The target was an anti-anti-sigma factor from Colwelliaceae.

Target sequence: MTVSRRISPDGKELVIAIDARFDFSLHQLFRDAYTSITTQDLSYVLDLSKTEYMDSSALGMILLLKDHVQLYAGQLTISKPSETVRKILEIAQFQRLMTIE

Starting antibody Fv, with heavy (HC) and light (LC) chains each numbered sequentially: VH: EVQLLESGGGLVQPGGSLRLSCAASGFIFSFSFMSWVRQAPGKGLEWVSSILVPTGVTYYADSVKGRFTISRDNSKNTLYLQMNSLRAEDTAVYYCARLELHMEPISVSMDVWGQGTTVTVSS VL: QAVLTQPASLSASPGASASLTCTLRSGISVGSYGIYWYQQKPGSPPQYLLRYYSDSDKQQGSGVPSRFSGSKDASANAGILLISGLQSEDEADYYCMISNFFHIVFGGGTKLTVL

Co-folded model of the target and the binder:
């Protein structure tokens, strides 16, 4: 499964997880994971712990998720990126727009 | 079909200014990193500038830093290069290119190129 | 001192192979970089050919024939573009490139003549 989502046990977080490759081939699945969620003040977690590859399309898709989260007054956290993925996010200065843990 | 088309080249005097445009089609422009590369007559390729995602981390070659500004308008699918304080050595064909990210090592290829627009800086 | 050095010209016969070198300056190691190659024919923009980092981490550009391949010569601190089965349309300028994140450096180019 390449894109999955779940609600955290406490009900306060929507977790979206990406397996293996985060590229444009996931565009529709990734968009479908969040666009129907209109809950106010929800915490979103993008779990990249199993993500091995990411390209510029993935960065663009994360920014679209950020826009959605902000529309509903939520927060976005990027969780457990690999060292290489973390460096890509930092070079693109995503730490200025969202939390990276 | 992926296409890049440059425009805005021309003849300009030293010290002058010029703005180049690159119209993009056939891909989601707002997801793409973009670059300008130039080639002086009879010379090799020289990287000029790159721009990442829309809120715009930018990089410049030392030869143009402080004089050139790369920017983009995602609503018009257009990349720009504002060139100020032009010098004779800026005379070149200017290409725009789409960048593709590679992770190991973190680096880019220029997988799509435009046809180029010619800038001539001459008295 | 240039970051990437390429010979200015190279000639080879149709059907033969050409080995184009891209030498990194001292102080940086070819092992640490993906080496990117571009072809440019007269009057045309460059076209992406391929990337080589290692045998397990390489990429052929879209539509690029398999007779174009990349490698590295660690002892020479160089990236290599091999063109086998040379054809007349392979006559072109060839540029190598490296990038460090998004800062990009090209070699000076090699003019390949197919005689």
């Amino acid at each position: 499964m390449t894109v999955s989502r779940r609600i955290s046990p406490d009900g306060k977080e929507l977790v979206i997880a990406i397996d293996a490759r985060f590229d444009f081939s996931l565009h529709q699945l990734f968009r479908d994971a969040y666009t129907s969620i209109t809950t106010q003040d929800l915490s979103y977690v993008l779990d990249l712990s199993k993500t091995e590859y990411m390209d510029s399309s993935a960065l663009g898709m994360i920014l679209l998720l950020k826009d959605h989260v902000q529309l509903y007054a939520g927060q976005l956290t990027i969780s457990k990126p690999s060292e290489t993925v973390r460096k890509i996010l930092e070079i693109a200065q995503f730490q200025r727009l969202m939390t990276i843990e | 079909e992926v296409q890049l088309l440059e425009s805005g080249g021309g003849l300009v005097q030293p010290g002058g200014s010029l703005r180049l445009s690159c119209a993009a089609s056939g891909f989601i422009f707002s997801f793409s990193f973009m670059s300008w590369v130039r080639q002086a007559p009879g010379k090799g390729l020289e990287w000029v500038s790159s721009i990442l995602v829309p809120t715009g981390v930018t990089y410049y070659a030392d030869s143009v830093k402080g004089r050139f500004t790369i920017s983009r308008d995602n609503s018009k699918n257009t990349l720009y290069l504002q060139m100020n304080s032009l010098r004779a050595e800026d005379t070149a064909v200017y290409y725009c290119a789409r960048l593709e990210l590679h992770m190991e090592p973190i680096s880019v290829s220029m997988d799509v190129w435009g046809q180029g627009t010619t800038v001539t800086v001459s008295s | 001192q240039a970051v990437l050095t390429q010979p200015a010209s190279l000639s080879a016969s149709p059907g033969a192979s050409a080995s184009l070198t891209c030498t990194l300056r001292s102080g940086i190691s070819v092992g640490s970089y993906g080496i990117y190659w571009y072809q440019q024919k007269p009057g045309s923009p460059p076209q992406y050919l391929l990337r080589y980092y290692s045998d397990s981490d390489k990429q052929q550009g879209s539509g690029v024939p398999s007779r174009f391949s990349g490698s590295k010569d660690a002892s020479a601190n160089a990236g290599i573009l091999l063109i086998s089965g040379l054809q007349s349309e392979d006559e072109a300028d060839y540029y190598c490139m490296i990038s460090n994140f998004f800062h990009i450096v090209f070699g000076g180019g090699t003019k390949l003549t197919v005689l």

All structures and outcomes here came from computational predictions of the interface, not from measurements.

## Trial 1: HC 104, LC 101

With HC E104K + LC F101M, binding was expected to decrease relative to the starting design. LC Phe101 had rested against target Lys87 and Ile91, whereas methionine kept only Ile91. HC 104 made no lasting contact as either glutamate or lysine. The lost packing may have mattered, but the two changes could not be separated. The start remained the parent sequence, the best design so far and the basis for the next trial.

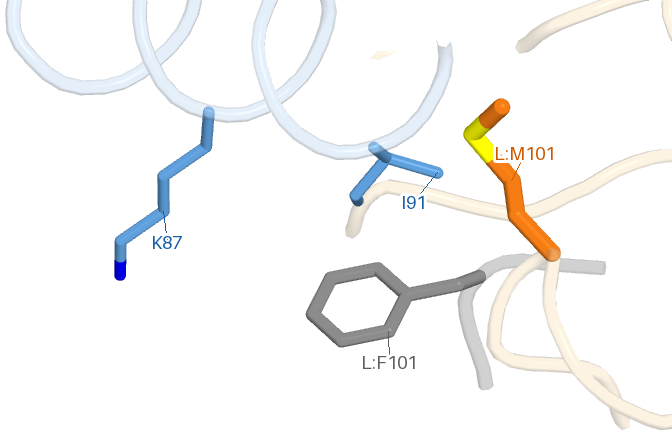
LC F101M near target Lys87 and Ile91, with the old side chain gray, the new one orange and target residues blue. Here and below, any dashes link polar atoms that lie close in one sampled model; the text counts only contacts that most of the models share.

## Trial 2: HC 28, 52, 59

Upon HC I28V + L52R + Y59P, the complex was predicted to form far less readily. HC Ile28 had touched target Phe24, HC Leu52 had met Ile91 and Ala92, and HC Tyr59 had grazed Ile91. The variant could not be placed reliably. A charge on this nonpolar patch, or proline's backbone constraint, may have been disruptive.

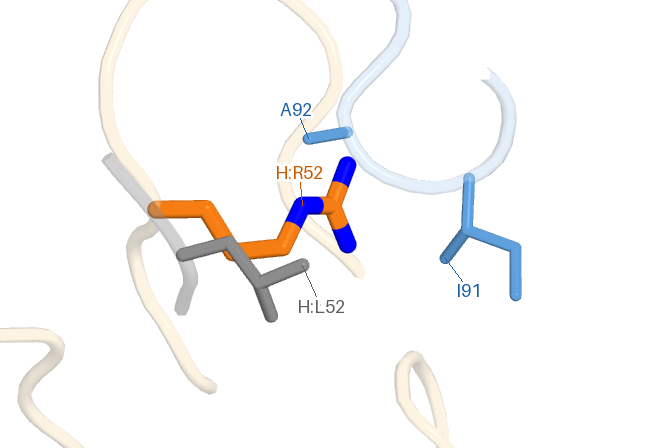
HC L52R with target Ile91 and Ala92.

## Trial 3: HC 59, 106

The predicted consequence of HC Y59M + I106W was much worse binding. HC Ile106 had nestled against target Thr84, Lys87, Ile88 and Ile91, along one face of a helix. Tryptophan may have been too bulky there, though no dependable model emerged.

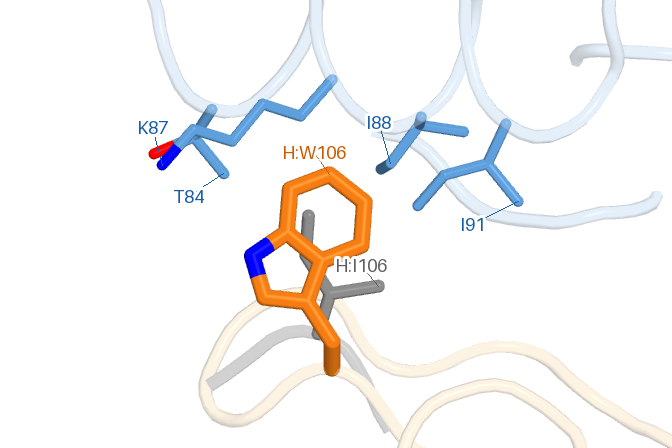
HC I106W with target Thr84, Lys87, Ile88 and Ile91.

## Trial 4: HC 53, 57, 103

HC V53G + V57L + M103L yielded a binder expected to grip far less firmly. HC Val53 had contacted target Leu59, and HC Val57 had met Ala92 and Gln93. HC Met103 had bridged the target's Glu52–Met54 loop and helical Thr84 and Ile88. Shorter, branched leucine might not have spanned that gap, but the variant's position was uncertain.

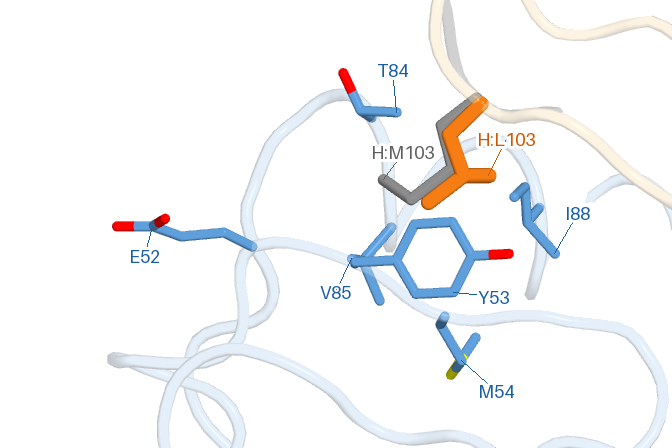
HC M103L with target Glu52, Tyr53, Met54, Thr84 and Ile88.

## Trial 5: LC 101, 102

For LC F101M + F102Q, predicted binding was higher. LC Met101 traded target Lys87 for Ile88 while keeping Ile91, and LC Gln102 also retained Ile91. HC Ile106 lost that target residue, but HC Tyr59 gained a hydrogen bond to its backbone. Two flexible side chains may have fitted the helix better than two rings. Since LC F101M had also appeared in the first trial, its accompanying change seemed to matter. This variant became the parent sequence.

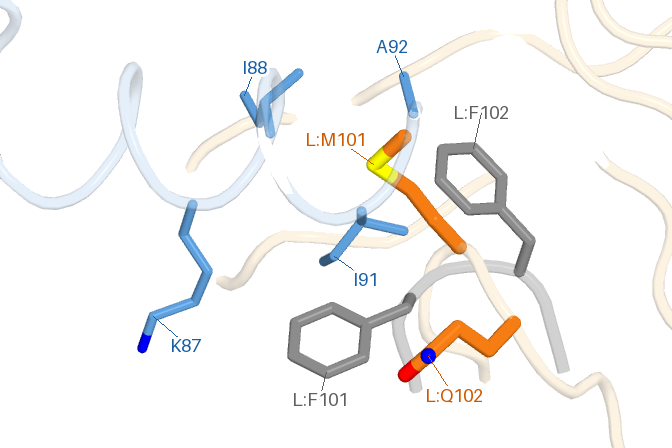
LC F101M + F102Q with target Lys87, Ile88, Ile91 and Ala92.

## Trial 6: HC 54, 57

Once HC P54L + V57Y was introduced, binding was expected to fall sharply below that of the parent sequence. HC Leu54 added target Gly60 to proline's contact with Leu63. However, HC Tyr57 kept only target Gln93, and HC Thr55 lost its hydrogen bond to the backbone of target Ala92. The larger side chains may have displaced this binder loop.

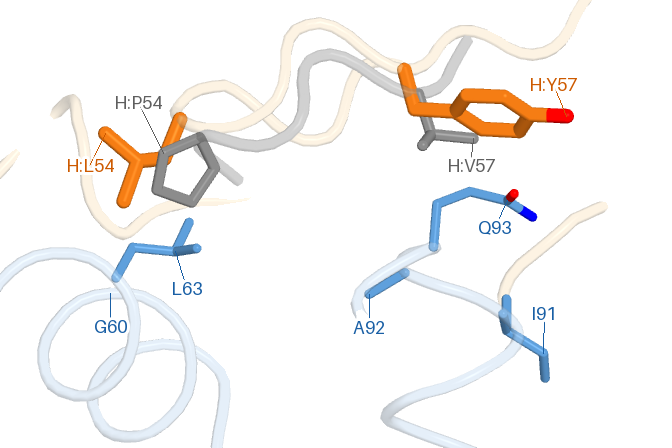
HC P54L + V57Y with target Gly60, Leu63, Ala92 and Gln93.

## Trial 7: HC 54, 101

Upon HC P54N + L101I, the modelled complex formed much less readily. HC Asn54 gained a hydrogen bond to the backbone of target Ser56, while HC Ile101 kept target Asp55 but exchanged Ile88 for Ser56. HC Phe33 lost its packing and HC Thr55 its hydrogen bond, losses the new contacts apparently could not repay.

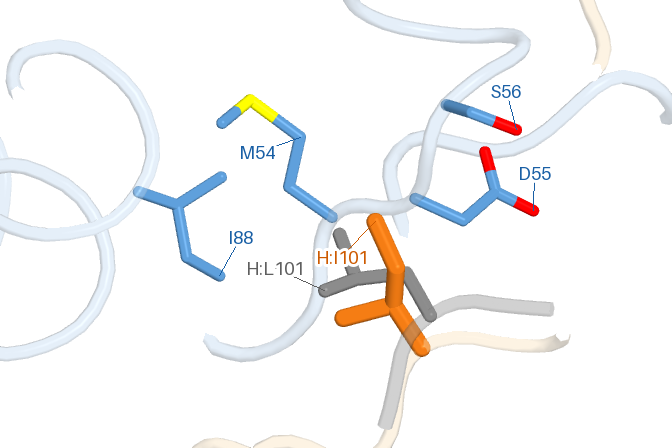
HC L101I with target Met54, Asp55, Ser56 and Ile88.

## Trial 8: HC 55, 59

The computed effect of HC T55N + Y59F was improved binding. HC Thr55 had touched target Leu63 and Phe94 and bonded to the Ala92 backbone, yet asparagine made no consistent contact. HC Phe59, lacking tyrosine's hydroxyl, gave up the hydrogen bond to target Ile91. These contacts did not explain the gain. Both changes joined the parent sequence.

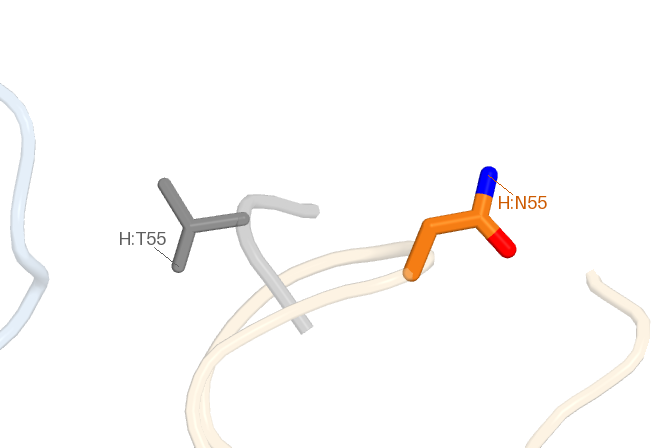
HC T55N, with the old binder laid onto the new pose and no target residue near enough to draw.

## Trial 9: HC 54, 104

HC P54S + E104K gave a binder predicted to grip about as firmly as the parent sequence. HC Ser54 only brushed target Gly60 and Leu63, and HC Lys104 found no steady partner. HC Leu52 and Phe59 gained packing while HC Phe33 and Val57 lost some, perhaps an even trade. Neither change was kept.

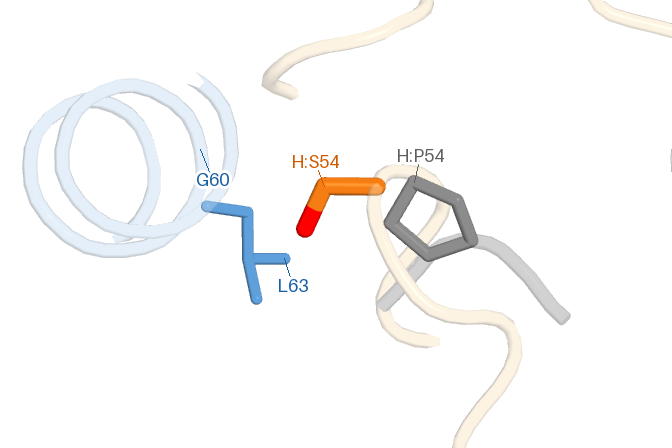
HC P54S with target Gly60 and Leu63.

## Trial 10: HC 53, 106

For HC V53K + I106W, computed binding was far lower. HC Val53 had lain against target Leu63, and HC Ile106 against Thr84, Lys87 and Ile88. Both tryptophan variants now lacked a trustworthy pose, which suggested crowding, although lysine beside a nonpolar surface could also have been responsible here.

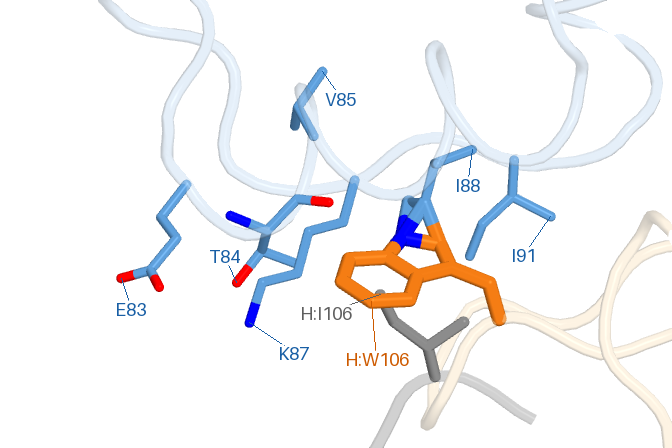
HC I106W with target Thr84, Lys87, Ile88 and Ile91.

## Trial 11: HC 54, 104, LC 29

With HC P54S + HC E104K + LC S29N, binding was expected to stay roughly level. Contacts shifted much as in trial 9, and LC 29 engaged the target neither before nor after, so the extra change appeared neutral. The parent sequence stood.

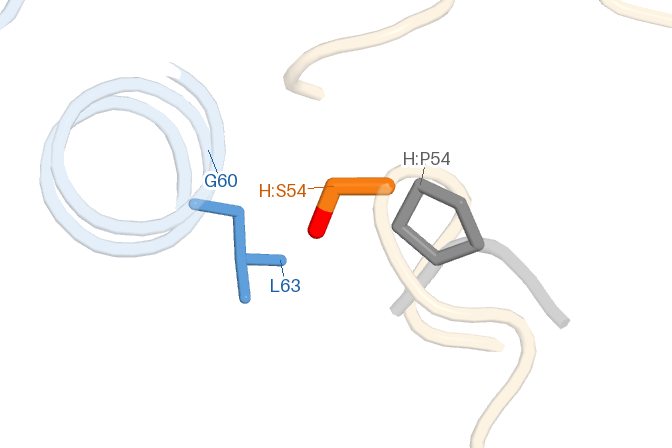
HC P54S beside target Gly60 and Leu63.

## Trial 12: HC 52, 57

Upon HC L52K + V57S, the complex was predicted to assemble far less readily. HC Leu52 had skimmed target Ile91, and HC Val57 had covered Ala92 and Gln93. As with arginine at HC 52, no reliable arrangement emerged, suggesting that this patch preferred nonpolar partners.

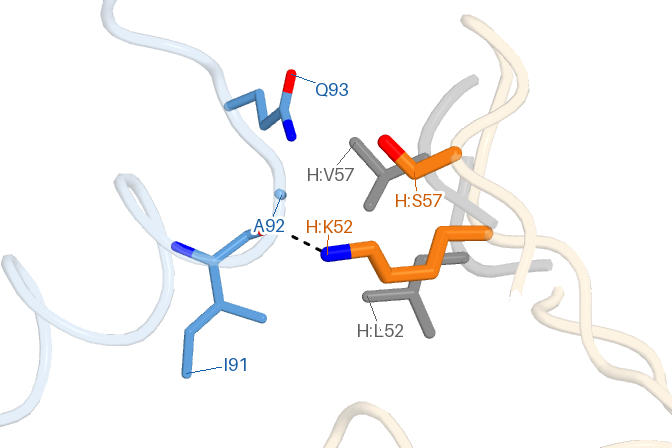
HC L52K + V57S with target Ile91, Ala92 and Gln93.

## Trial 13: HC 28, 31, 57

The modelled consequence of HC I28M + F31Y + V57L was much weaker binding. HC Met28 and Leu57 preserved their predecessors' contacts. HC Tyr31 kept phenylalanine's packing and bonded to target His27, but lost the backbone hydrogen bond to Ser56. Burying a hydroxyl can be costly, though the contacts did not clearly explain so large a drop.

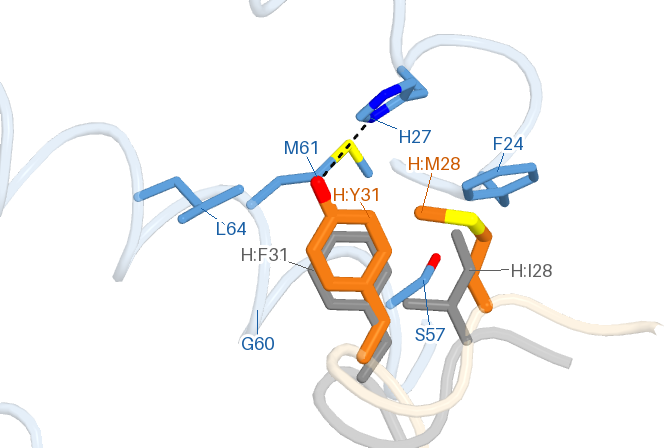
HC I28M + F31Y with target Phe24, His27, Met61 and Leu64.

## Trial 14: HC 54, 100, LC 100

HC P54S + HC E100I + LC N100D produced a binder expected to grip more firmly. HC Ser54 again loosened contact with target Leu63, HC Phe59 gained target Ile91, and HC Phe33 and Val57 lost packing. Position 100 made no steady target contact in either chain, before or after. Because the earlier serine variants had been level, these two changes may have helped indirectly, perhaps through loop shape or charge. All three entered the parent sequence.

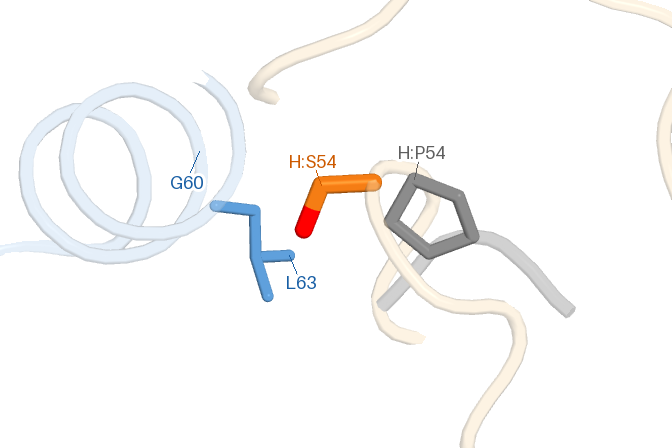
HC P54S near target Gly60 and Leu63.

## Trial 15: HC 31, 33

For HC F31T + F33N, predicted binding was far lower. HC Phe31 had sat among target Phe24, Ser57, Gly60, Met61 and Leu64, but threonine reached only Gly60. HC Asn33 turned a glancing contact with target Ser56 into a hydrogen bond, while HC Asn55 and Phe59 lost contacts. The new bond apparently could not replace the ring's broad packing.

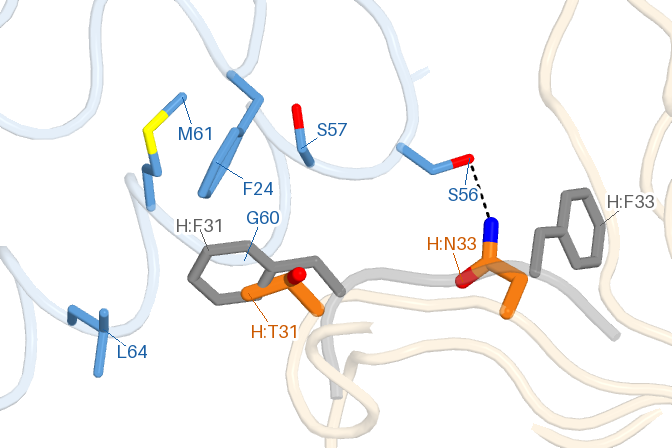
HC F31T + F33N with target Phe24, Ser56, Gly60, Met61 and Leu64.

## What the predictions favored

The best design came from trial 14 and was predicted to bind far better than the start. It carried HC P54S + T55N + Y59F + E100I and LC N100D + F101M + F102Q.

Final sequence: VH: EVQLLESGGGLVQPGGSLRLSCAASGFIFSFSFMSWVRQAPGKGLEWVSSILVSNGVTFYADSVKGRFTISRDNSKNTLYLQMNSLRAEDTAVYYCARLILHMEPISVSMDVWGQGTTVTVSS VL: QAVLTQPASLSASPGASASLTCTLRSGISVGSYGIYWYQQKPGSPPQYLLRYYSDSDKQQGSGVPSRFSGSKDASANAGILLISGLQSEDEADYYCMISDMQHIVFGGGTKLTVL

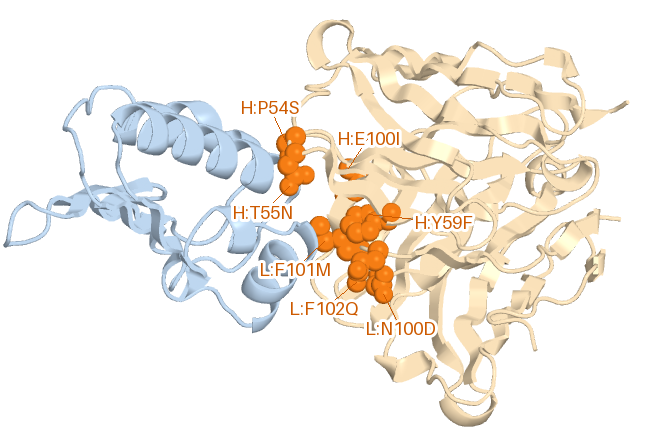
The final complex, with the target pale blue, the binder pale orange and changed side chains as orange spheres.

The predictions favored mostly nonpolar side chains fitted closely to the target's helices. HC Phe31 supplied an aromatic ring between target Phe24 and the Ser57–Leu64 stretch, supported by HC Ile28. HC Leu101, Met103 and Ile106 gathered around target Ile88, while flexible LC Met101 and Gln102 joined HC Phe59 at target Ile91. HC Leu52 and Val57 covered target Ala92 and Gln93, and in the final model HC Asn55 touched target Leu63 and bonded to the Ala92 backbone.

Although changes were always tested in combination, the predictions argued against positive charge at HC 52 or 53, extra bulk at HC 57 or 106, replacing HC Phe31, and giving up nonpolar packing for a new hydrogen bond.